# Substitutions in a minibinder against a DUF982 domain-containing protein from Bosea

Target sequence: MNTEHFERPVVILVGLGHPAAISSVMEAYMFLVDWPPSKRDPAHHFAIKACLAAMRGDVEAETVRGIFVTLAEKYDILAPDAVAFTAPYKEGPQGRA

Starting minibinder, 86 residues: SDDAEDALVKKLLAKMKALRRILKGAPPDVVDMIFGYIVKLFDSFVESGDEESAEKVLKKIERLLKRVQNNSNLDEDTVKKIIESV

Predicted structure:
Amino acid sequence: MNTEHFERPVVILVGLGHPAAISSVMEAYMFLVDWPPSKRDPAHHFAIKACLAAMRGDVEAETVRGIFVTLAEKYDILAPDAVAFTAPYKEGPQGRA
Amino acid sequence: SDDAEDALVKKLLAKMKALRRILKGAPPDVVDMIFGYIVKLFDSFVESGDEESAEKVLKKIERLLKRVQNNSNLDEDTVKKIIESV
């Protein structure tokens, strides 16, 4: 049972721009702990506390997801619809006439 | 300080839990916008150096809760208007 999973992953850009899917509170937490200490700000602090609260069962995973998306946007690492472009079976155009 | 920030974070998380119940069935993108606003308020509170008191932040959140609860049709445009109104 994994109550920490997001309903939708958050796709971020890591390293040299490679997409990585963050699909759970634990994965979000691990990303935040790896963030450079010199670049941590109040939004980072808030996100860490939200992850810890979710691990205790005090907050739902979707709450953490919303907070994490905001952080990723602030840090300019949120991938544009990268999941849609990297889907295994490509969502081609509908048979447009 | 860390203590004041932690106290506000706990209160904001409690308000977000209440919002999750109110927003049951709302589109995920709408939920993300509302929670993102709350994170922005916290960020501004800390970066302003206490010029924006924790009470003012919590009052904005209470107004947000009321407006969200009073709207039956939450889309992106409606949420933007609510956020600007609080």
């Amino acid at each position: 049972m994994n109550t920490e999973h997001f309903e939708r992953p958050v796709v971020i850009l890591v390293g040299l721009g490679h997409p990585a899917a963050i699909s759970s509170v634990m994965e979000a937490y691990m990303f935040l702990v790896d963030w450079p200490p010199s670049k941590r700000d109040p939004a980072h602090h808030f996100a860490i506390k939200a992850c810890l609260a979710a691990m205790r069962g005090d907050v739902e995973a979707e709450t953490v997801r919303g907070i994490f998306v905001t952080l990723a946007e602030k840090y300019d690492i949120l991938a544009p619809d990268a999941v849609a472009f990297t889907a295994p079976y490509k969502e081609g155009p509908q048979g447009r006439a | 300080s860390d203590d004041a920030e932690d106290a506000l974070v706990k209160k904001l998380l409690a308000k977000m839990k209440a919002l999750r119940r109110i927003l049951k069935g709302a589109p995920p993108d709408v939920v993300d916008m509302i929670f993102g606003y709350i994170v922005k308020l916290f960020d501004s509170f800390v970066e302003s150096g206490d010029e924006e008191s924790a009470e003012k932040v919590l009052k904005k959140i209470e107004r947000l809760l009321k407006r969200v609860q009073n709207n039956s049709n939450l889309d992106e445009d409606t949420v933007k208007k609510i956020i600007e109104s609080v």

The site is formed mainly by two target helices, one running through P42, H45, F46 and K49, the other through T63, G66, I67 and T70. Its largely nonpolar centre is bordered by charged target residues, including R8, D41, E60, R65, E73 and K74. The binder meets this surface with its first and second helices.

All structures here are computed, and every statement about binding rests on a prediction rather than a measurement. Each mutant is made from, and compared with, the current lead, which is initially the starting design.

## D6->N/F42->P

With the starting design as the baseline, D6->N/F42->P greatly lowers predicted affinity. In the lead, binder D6 on helix 1 hydrogen-bonds to target H45 and forms a salt bridge with K49, while binder F42 on helix 2 rests against target P42, H45 and F46. The mutant cannot be placed reliably and is discarded. Proline may disrupt the helix and asparagine removes a charge, but their effects cannot be separated here.

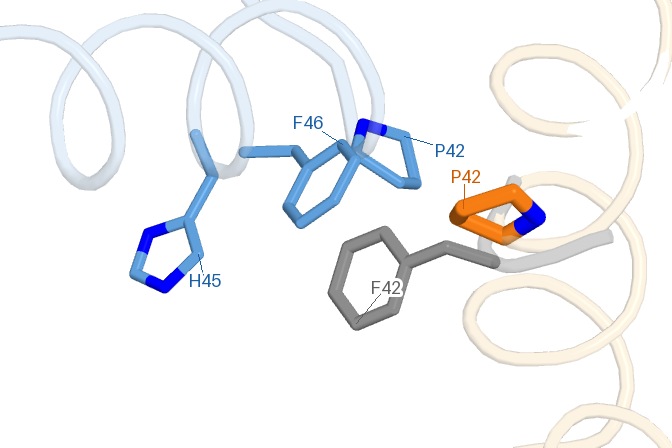
Binder F42->P, laid onto the earlier design's pose, with the old side chain in gray, the new in orange, and target P42, H45 and F46 in blue. Here and below, any dashes link polar atoms that lie close in one sampled model; the text goes by what most predictions agree on, which may be fewer bonds.

## F42->M

The binder is altered by F42->M, and its predicted grip is thereby greatly loosened. No dependable binding geometry emerges, and the lead stands. Methionine is hydrophobic and suits a helix, so the loss suggests that target P42, H45 and F46 need the flat, rigid face of a ring.

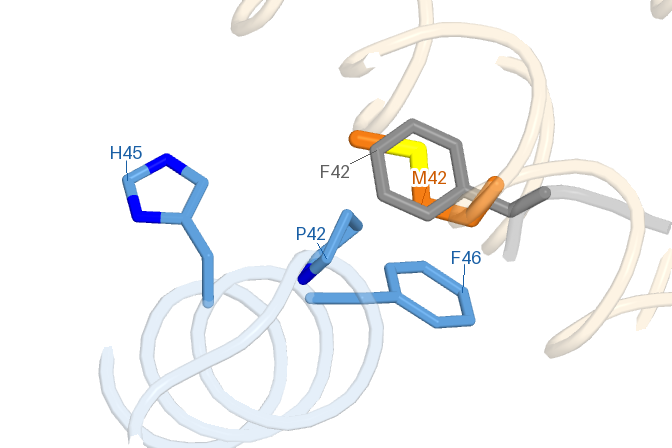
Binder F42->M beside target P42, H45 and F46.

## L12->F

Should L12->F be adopted, the target is expected to be held more weakly. Binder L12, on helix 1, lies against target F46. A phenyl ring may be too bulky there, although the mutant's placement is too uncertain to show this. Leucine is retained.

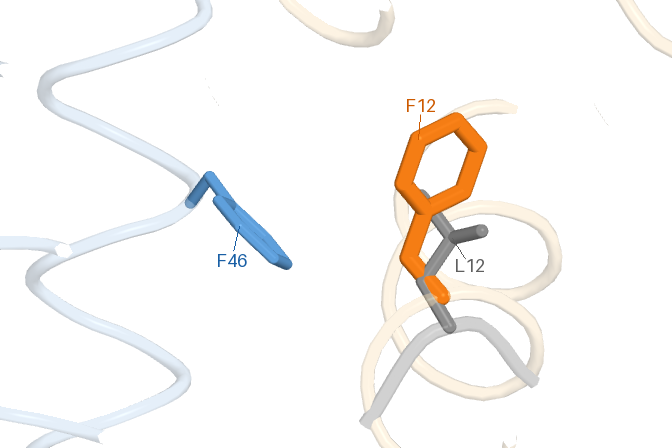
Binder L12->F beside target F46.

## D43->E/N70->G

Relative to the current lead, D43->E/N70->G raises predicted affinity. On binder helix 2, E43 keeps the salt bridge to target K74 and remains near the like charge of D41, but now also leans on target P42 and A43. Binder position 70, on helix 3, makes no lasting target contact in either form. Glutamate's extra methylene offers a plausible explanation, but neither substitution is tested alone. Both are carried forward.

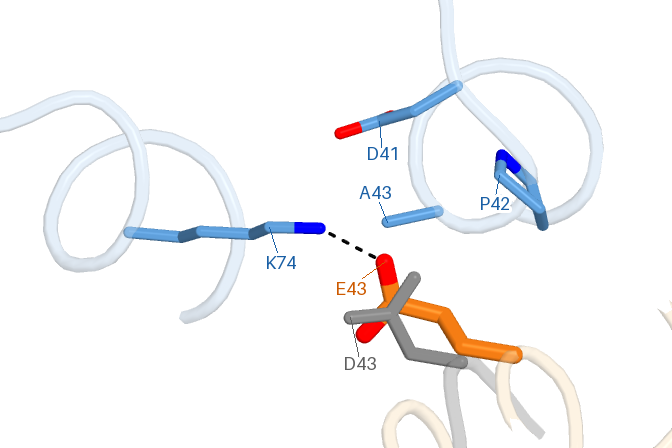
Binder D43->E with target D41, P42, A43 and K74.

## F35->S

The substitution F35->S leaves the modelled grip about as it was. Binder F35, on helix 2, sits over target G66, as does the serine that replaces it, while binder E47 loses a contact with target P42. That so small a residue suffices suggests that this ring contributes little. The lead keeps F35.

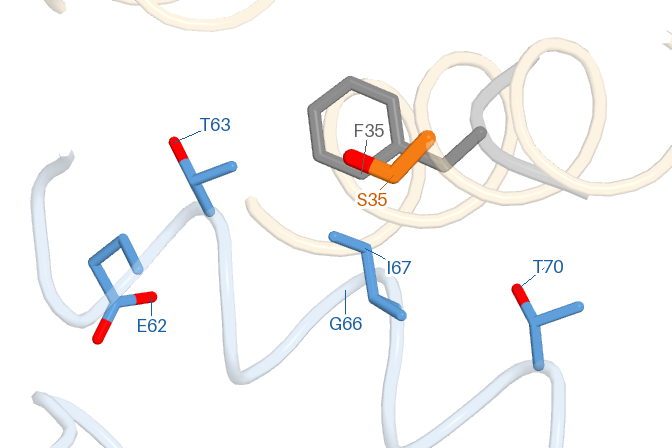
Binder F35->S with target E62, T63, G66, I67 and T70.

## P28->D

If P28->D is adopted, the target is predicted to be held more tightly. Binder P28, early in helix 2, has no persistent partner on the target, whereas aspartate forms a salt bridge with target R8 in a loop. The gain probably comes from pairing an acid with this basic edge of the site. The mutant becomes the current lead.

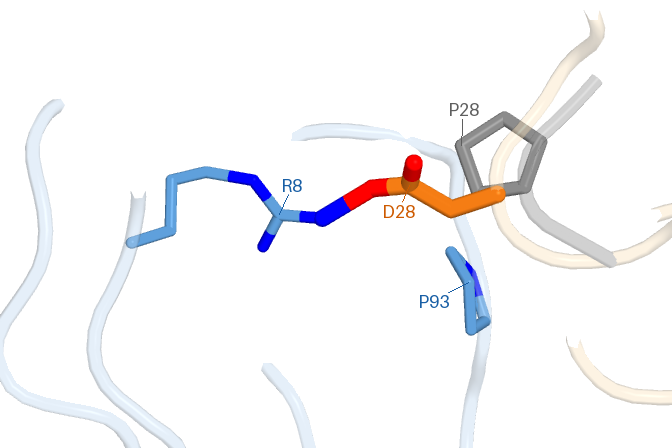
Binder P28->D with target R8 and P93.

## D28->N

Against the new lead, D28->N lowers computed affinity. The salt bridge to target R8 dwindles to a glancing contact. Because asparagine is nearly the shape of aspartate but neutral, the comparison points to charge as the useful property. D28 stays.

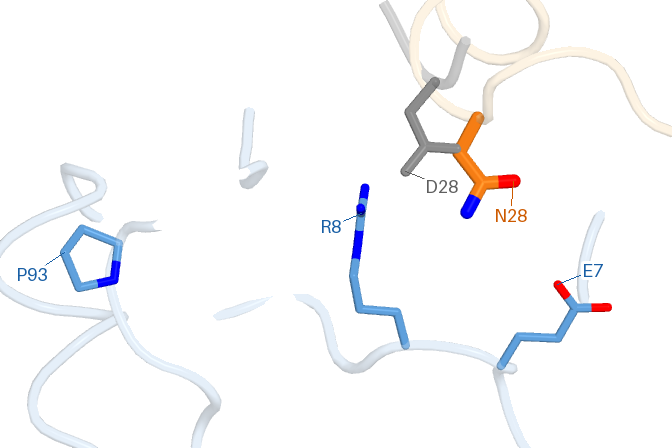
Binder D28->N with target E7, R8 and P93.

## G36->N

The binder is altered by G36->N, with little effect on its predicted grip. Binder G36, in the middle of helix 2, only grazes target T70, whereas asparagine settles against it. There appears to be room for a side chain, but the added contact brings no clear benefit and the substitution is not kept.

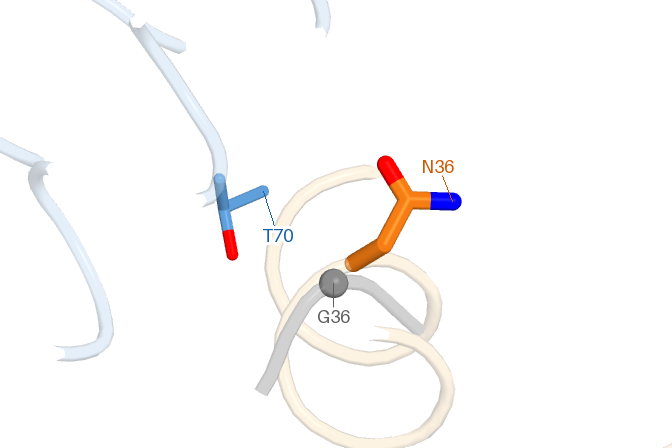
Binder G36->N beside target T70.

## F42->M, revisited

Should F42->M be introduced into the current lead, the target is expected to be held far more weakly. This time the contacts can be read: methionine still reaches target F46 but gives up P42 and H45. A new hydrogen bond from binder E5 to target H45 does not compensate. A flexible chain again seems a poor substitute for the ring, and F42 remains.

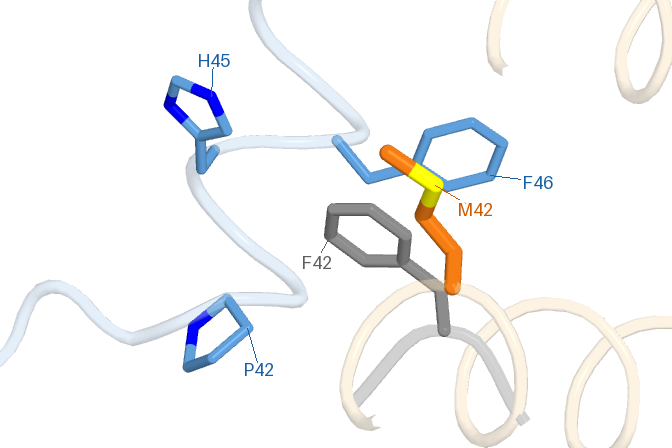
Binder F42->M with target P42, H45 and F46.

## E47->A

With the current lead as the baseline, E47->A keeps predicted affinity roughly level. Binder E47, on helix 2, pairs with target K74 in the starting design, but in the lead it merely brushes target P42. Alanine makes no stable contact, and there is apparently little to lose. The lead is unchanged.

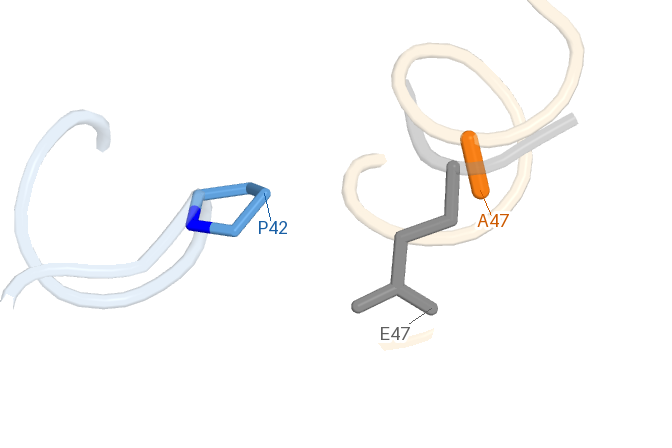
Binder E47->A beside target P42.

## L12->V/D28->N

The binder is altered by L12->V/D28->N, which loosens its modelled grip. Valine maintains the contact with target F46, while asparagine again forfeits the salt bridge to R8. Binder E5 also comes to lie against target H45 and hydrogen-bonds to it. Since D28->N is unfavourable alone, it could account for the loss, leaving the effect of valine unresolved. Neither substitution is kept.

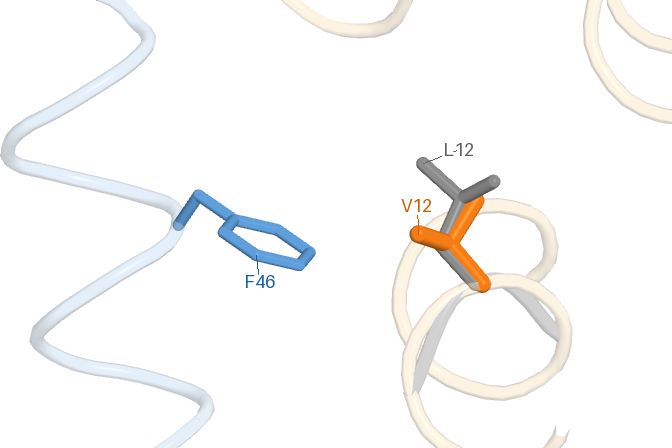
Binder L12->V beside target F46.

## D28->I

With D28->I adopted, the target is predicted to be held more weakly. Isoleucine lies along target R8 and R65 but cannot form aspartate's salt bridge to R8. Taken with the proline and asparagine results, this suggests that nonpolar contact does not replace a negative charge here. The lead retains D28.

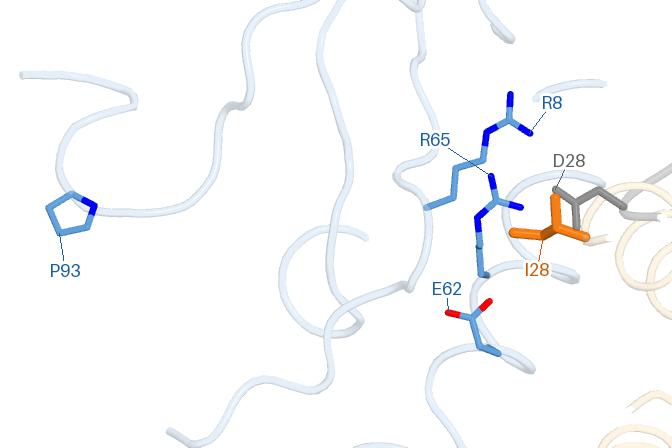
Binder D28->I with target R8, E62, R65 and P93.

## D6->Q

Compared with the current lead, D6->Q lowers predicted affinity. The salt bridge from binder helix 1 to target K49 becomes a hydrogen bond. Elsewhere, binder E5 gains a hydrogen bond to target H45, binder E43 gains one to the backbone of target A43, and binder K17 meets target E60. These additions apparently fail to offset the loss of a short, charged side chain, so D6 stays.

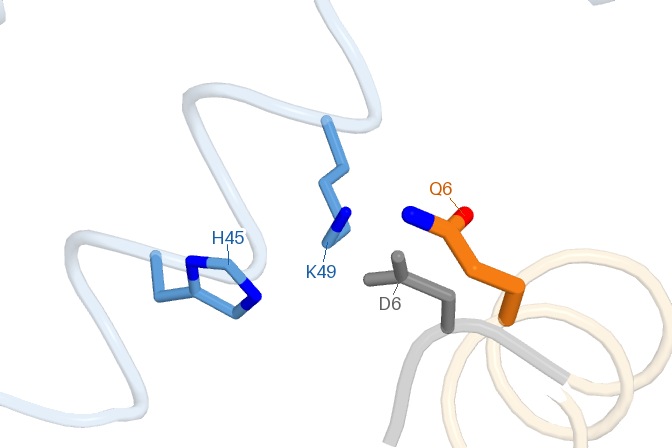
Binder D6->Q with target H45 and K49.

## D32->S

The binder is altered by D32->S, and its predicted grip is thereby tightened. Binder D32, on helix 2, pairs with target R8 and R65 in the starting design, but in the current lead it sits near the like charge of E73. Serine hydrogen-bonds to that glutamate, plausibly turning repulsion into attraction. On helix 1, binder K17 gains contact with target V59 and E60, and binder R20 hydrogen-bonds to the backbone of target E62. The mutant becomes the current lead.

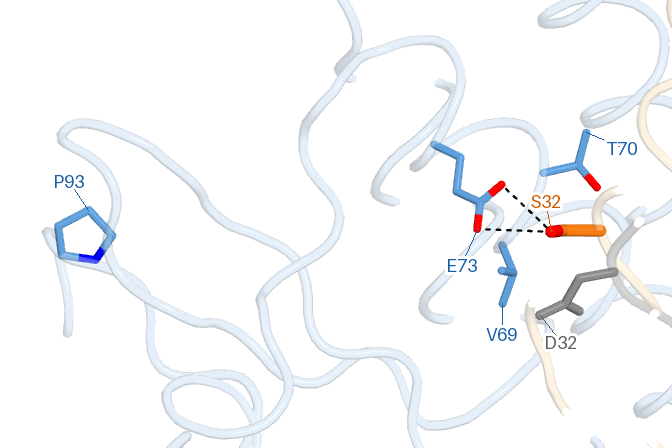
Binder D32->S with target V69, T70, E73 and P93.

## R63->Q

Should R63->Q be adopted, the target is expected to be held about equally tightly. Binder position 63 lies on helix 3, where neither arginine nor glutamine engages the target in any sustained way, which probably explains the indifference. The substitution is not carried forward.

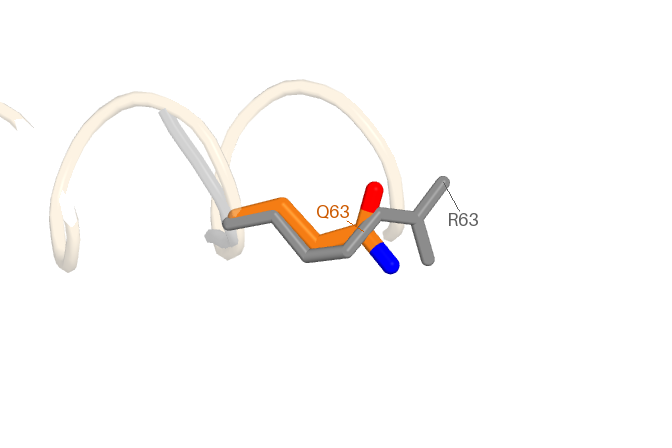
Binder R63->Q, with no target residue close enough to be drawn.

## E5->T

Relative to the current lead, E5->T keeps computed affinity near baseline. On binder helix 1, threonine drops glutamate's hydrogen bond to target H45, and the neighbouring binder D6 loses its salt bridge to target K49. The contacts do not explain why this costs so little, and the result cautions against attributing the D6->Q loss to that bridge alone. E5 is retained.

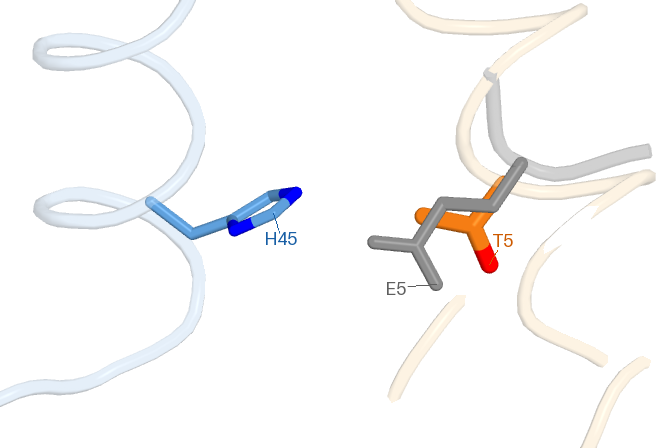
Binder E5->T beside target H45.

## F42->W

Altering the binder by F42->W leaves its modelled grip much as it was. In the lead, binder F42 rests on target P42 and F46. Tryptophan preserves both contacts, reaches H45 and hydrogen-bonds to the backbone of P42. Binder D28 also gains contact with target V69, while binder K17 and V39 part from target E60 and F46, respectively. Gains and losses may cancel, and the lead stands.

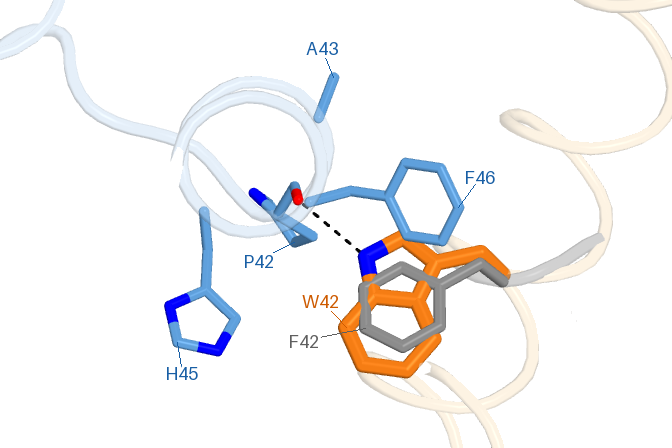
Binder F42->W with target P42, A43, H45 and F46.

## F42->Y

If F42->Y is adopted, the target is predicted to be held about as tightly. Tyrosine covers target P42 and F46 just as phenylalanine does, with no evident benefit from its hydroxyl. Alongside tryptophan and methionine, it supports the inference that an aromatic ring is what matters here. F42 is kept.

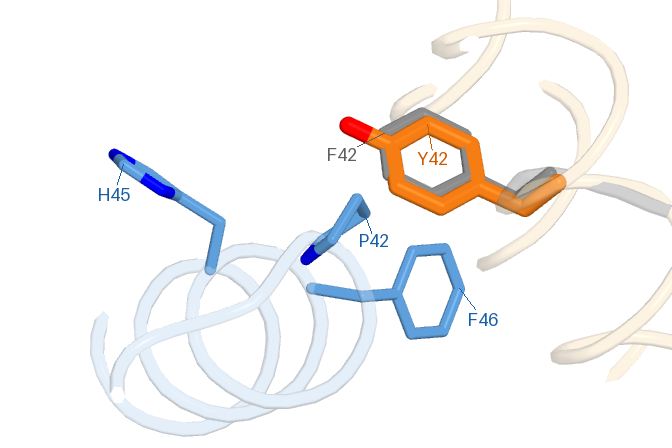
Binder F42->Y with target P42, H45 and F46.

## The resulting design

The best design overall is the lead established by D32->S. It carries P28->D/D32->S/D43->E/N70->G, has a confidently modelled interface, and is predicted to bind far better than the starting design.

Final sequence: SDDAEDALVKKLLAKMKALRRILKGAPDDVVSMIFGYIVKLFESFVESGDEESAEKVLKKIERLLKRVQGNSNLDEDTVKKIIESV

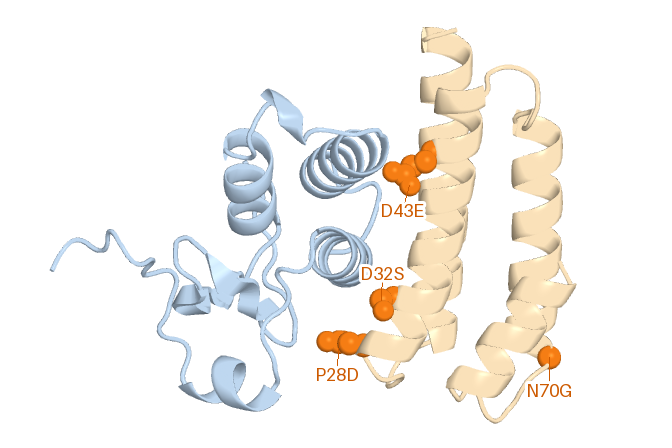
The whole final complex, with the target in pale blue, the binder in pale orange, and side chains that differ from the start as orange spheres.

## What the target wants from a binder

The predictions favour a nonpolar core around target F46, supplied by binder V9, L12, L13, M16, V39 and F42, although only positions 12 and 42 are probed. Position 42 calls for an aromatic ring: phenylalanine, tyrosine and tryptophan serve about equally, whereas methionine is best avoided. At position 12, leucine is preferred to the bulkier phenylalanine.

Around that core, the predictions favour side chains matched to the local charge. Aspartate at binder position 28, which pairs with target R8 and R65 in the final model, outperforms proline, asparagine and isoleucine. Aspartate is also preferred to glutamine at binder position 6, near target K49. At binder position 32, serine suits target E73 better than a second acid does. Glutamate at binder position 43 reaches target K74 while lying against P42 and A43, though its benefit is seen only together with N70->G. The single substitutions tried at binder positions 5, 35, 36, 47 and 63 make little predicted difference, so an added or lost contact is not in itself a reliable guide.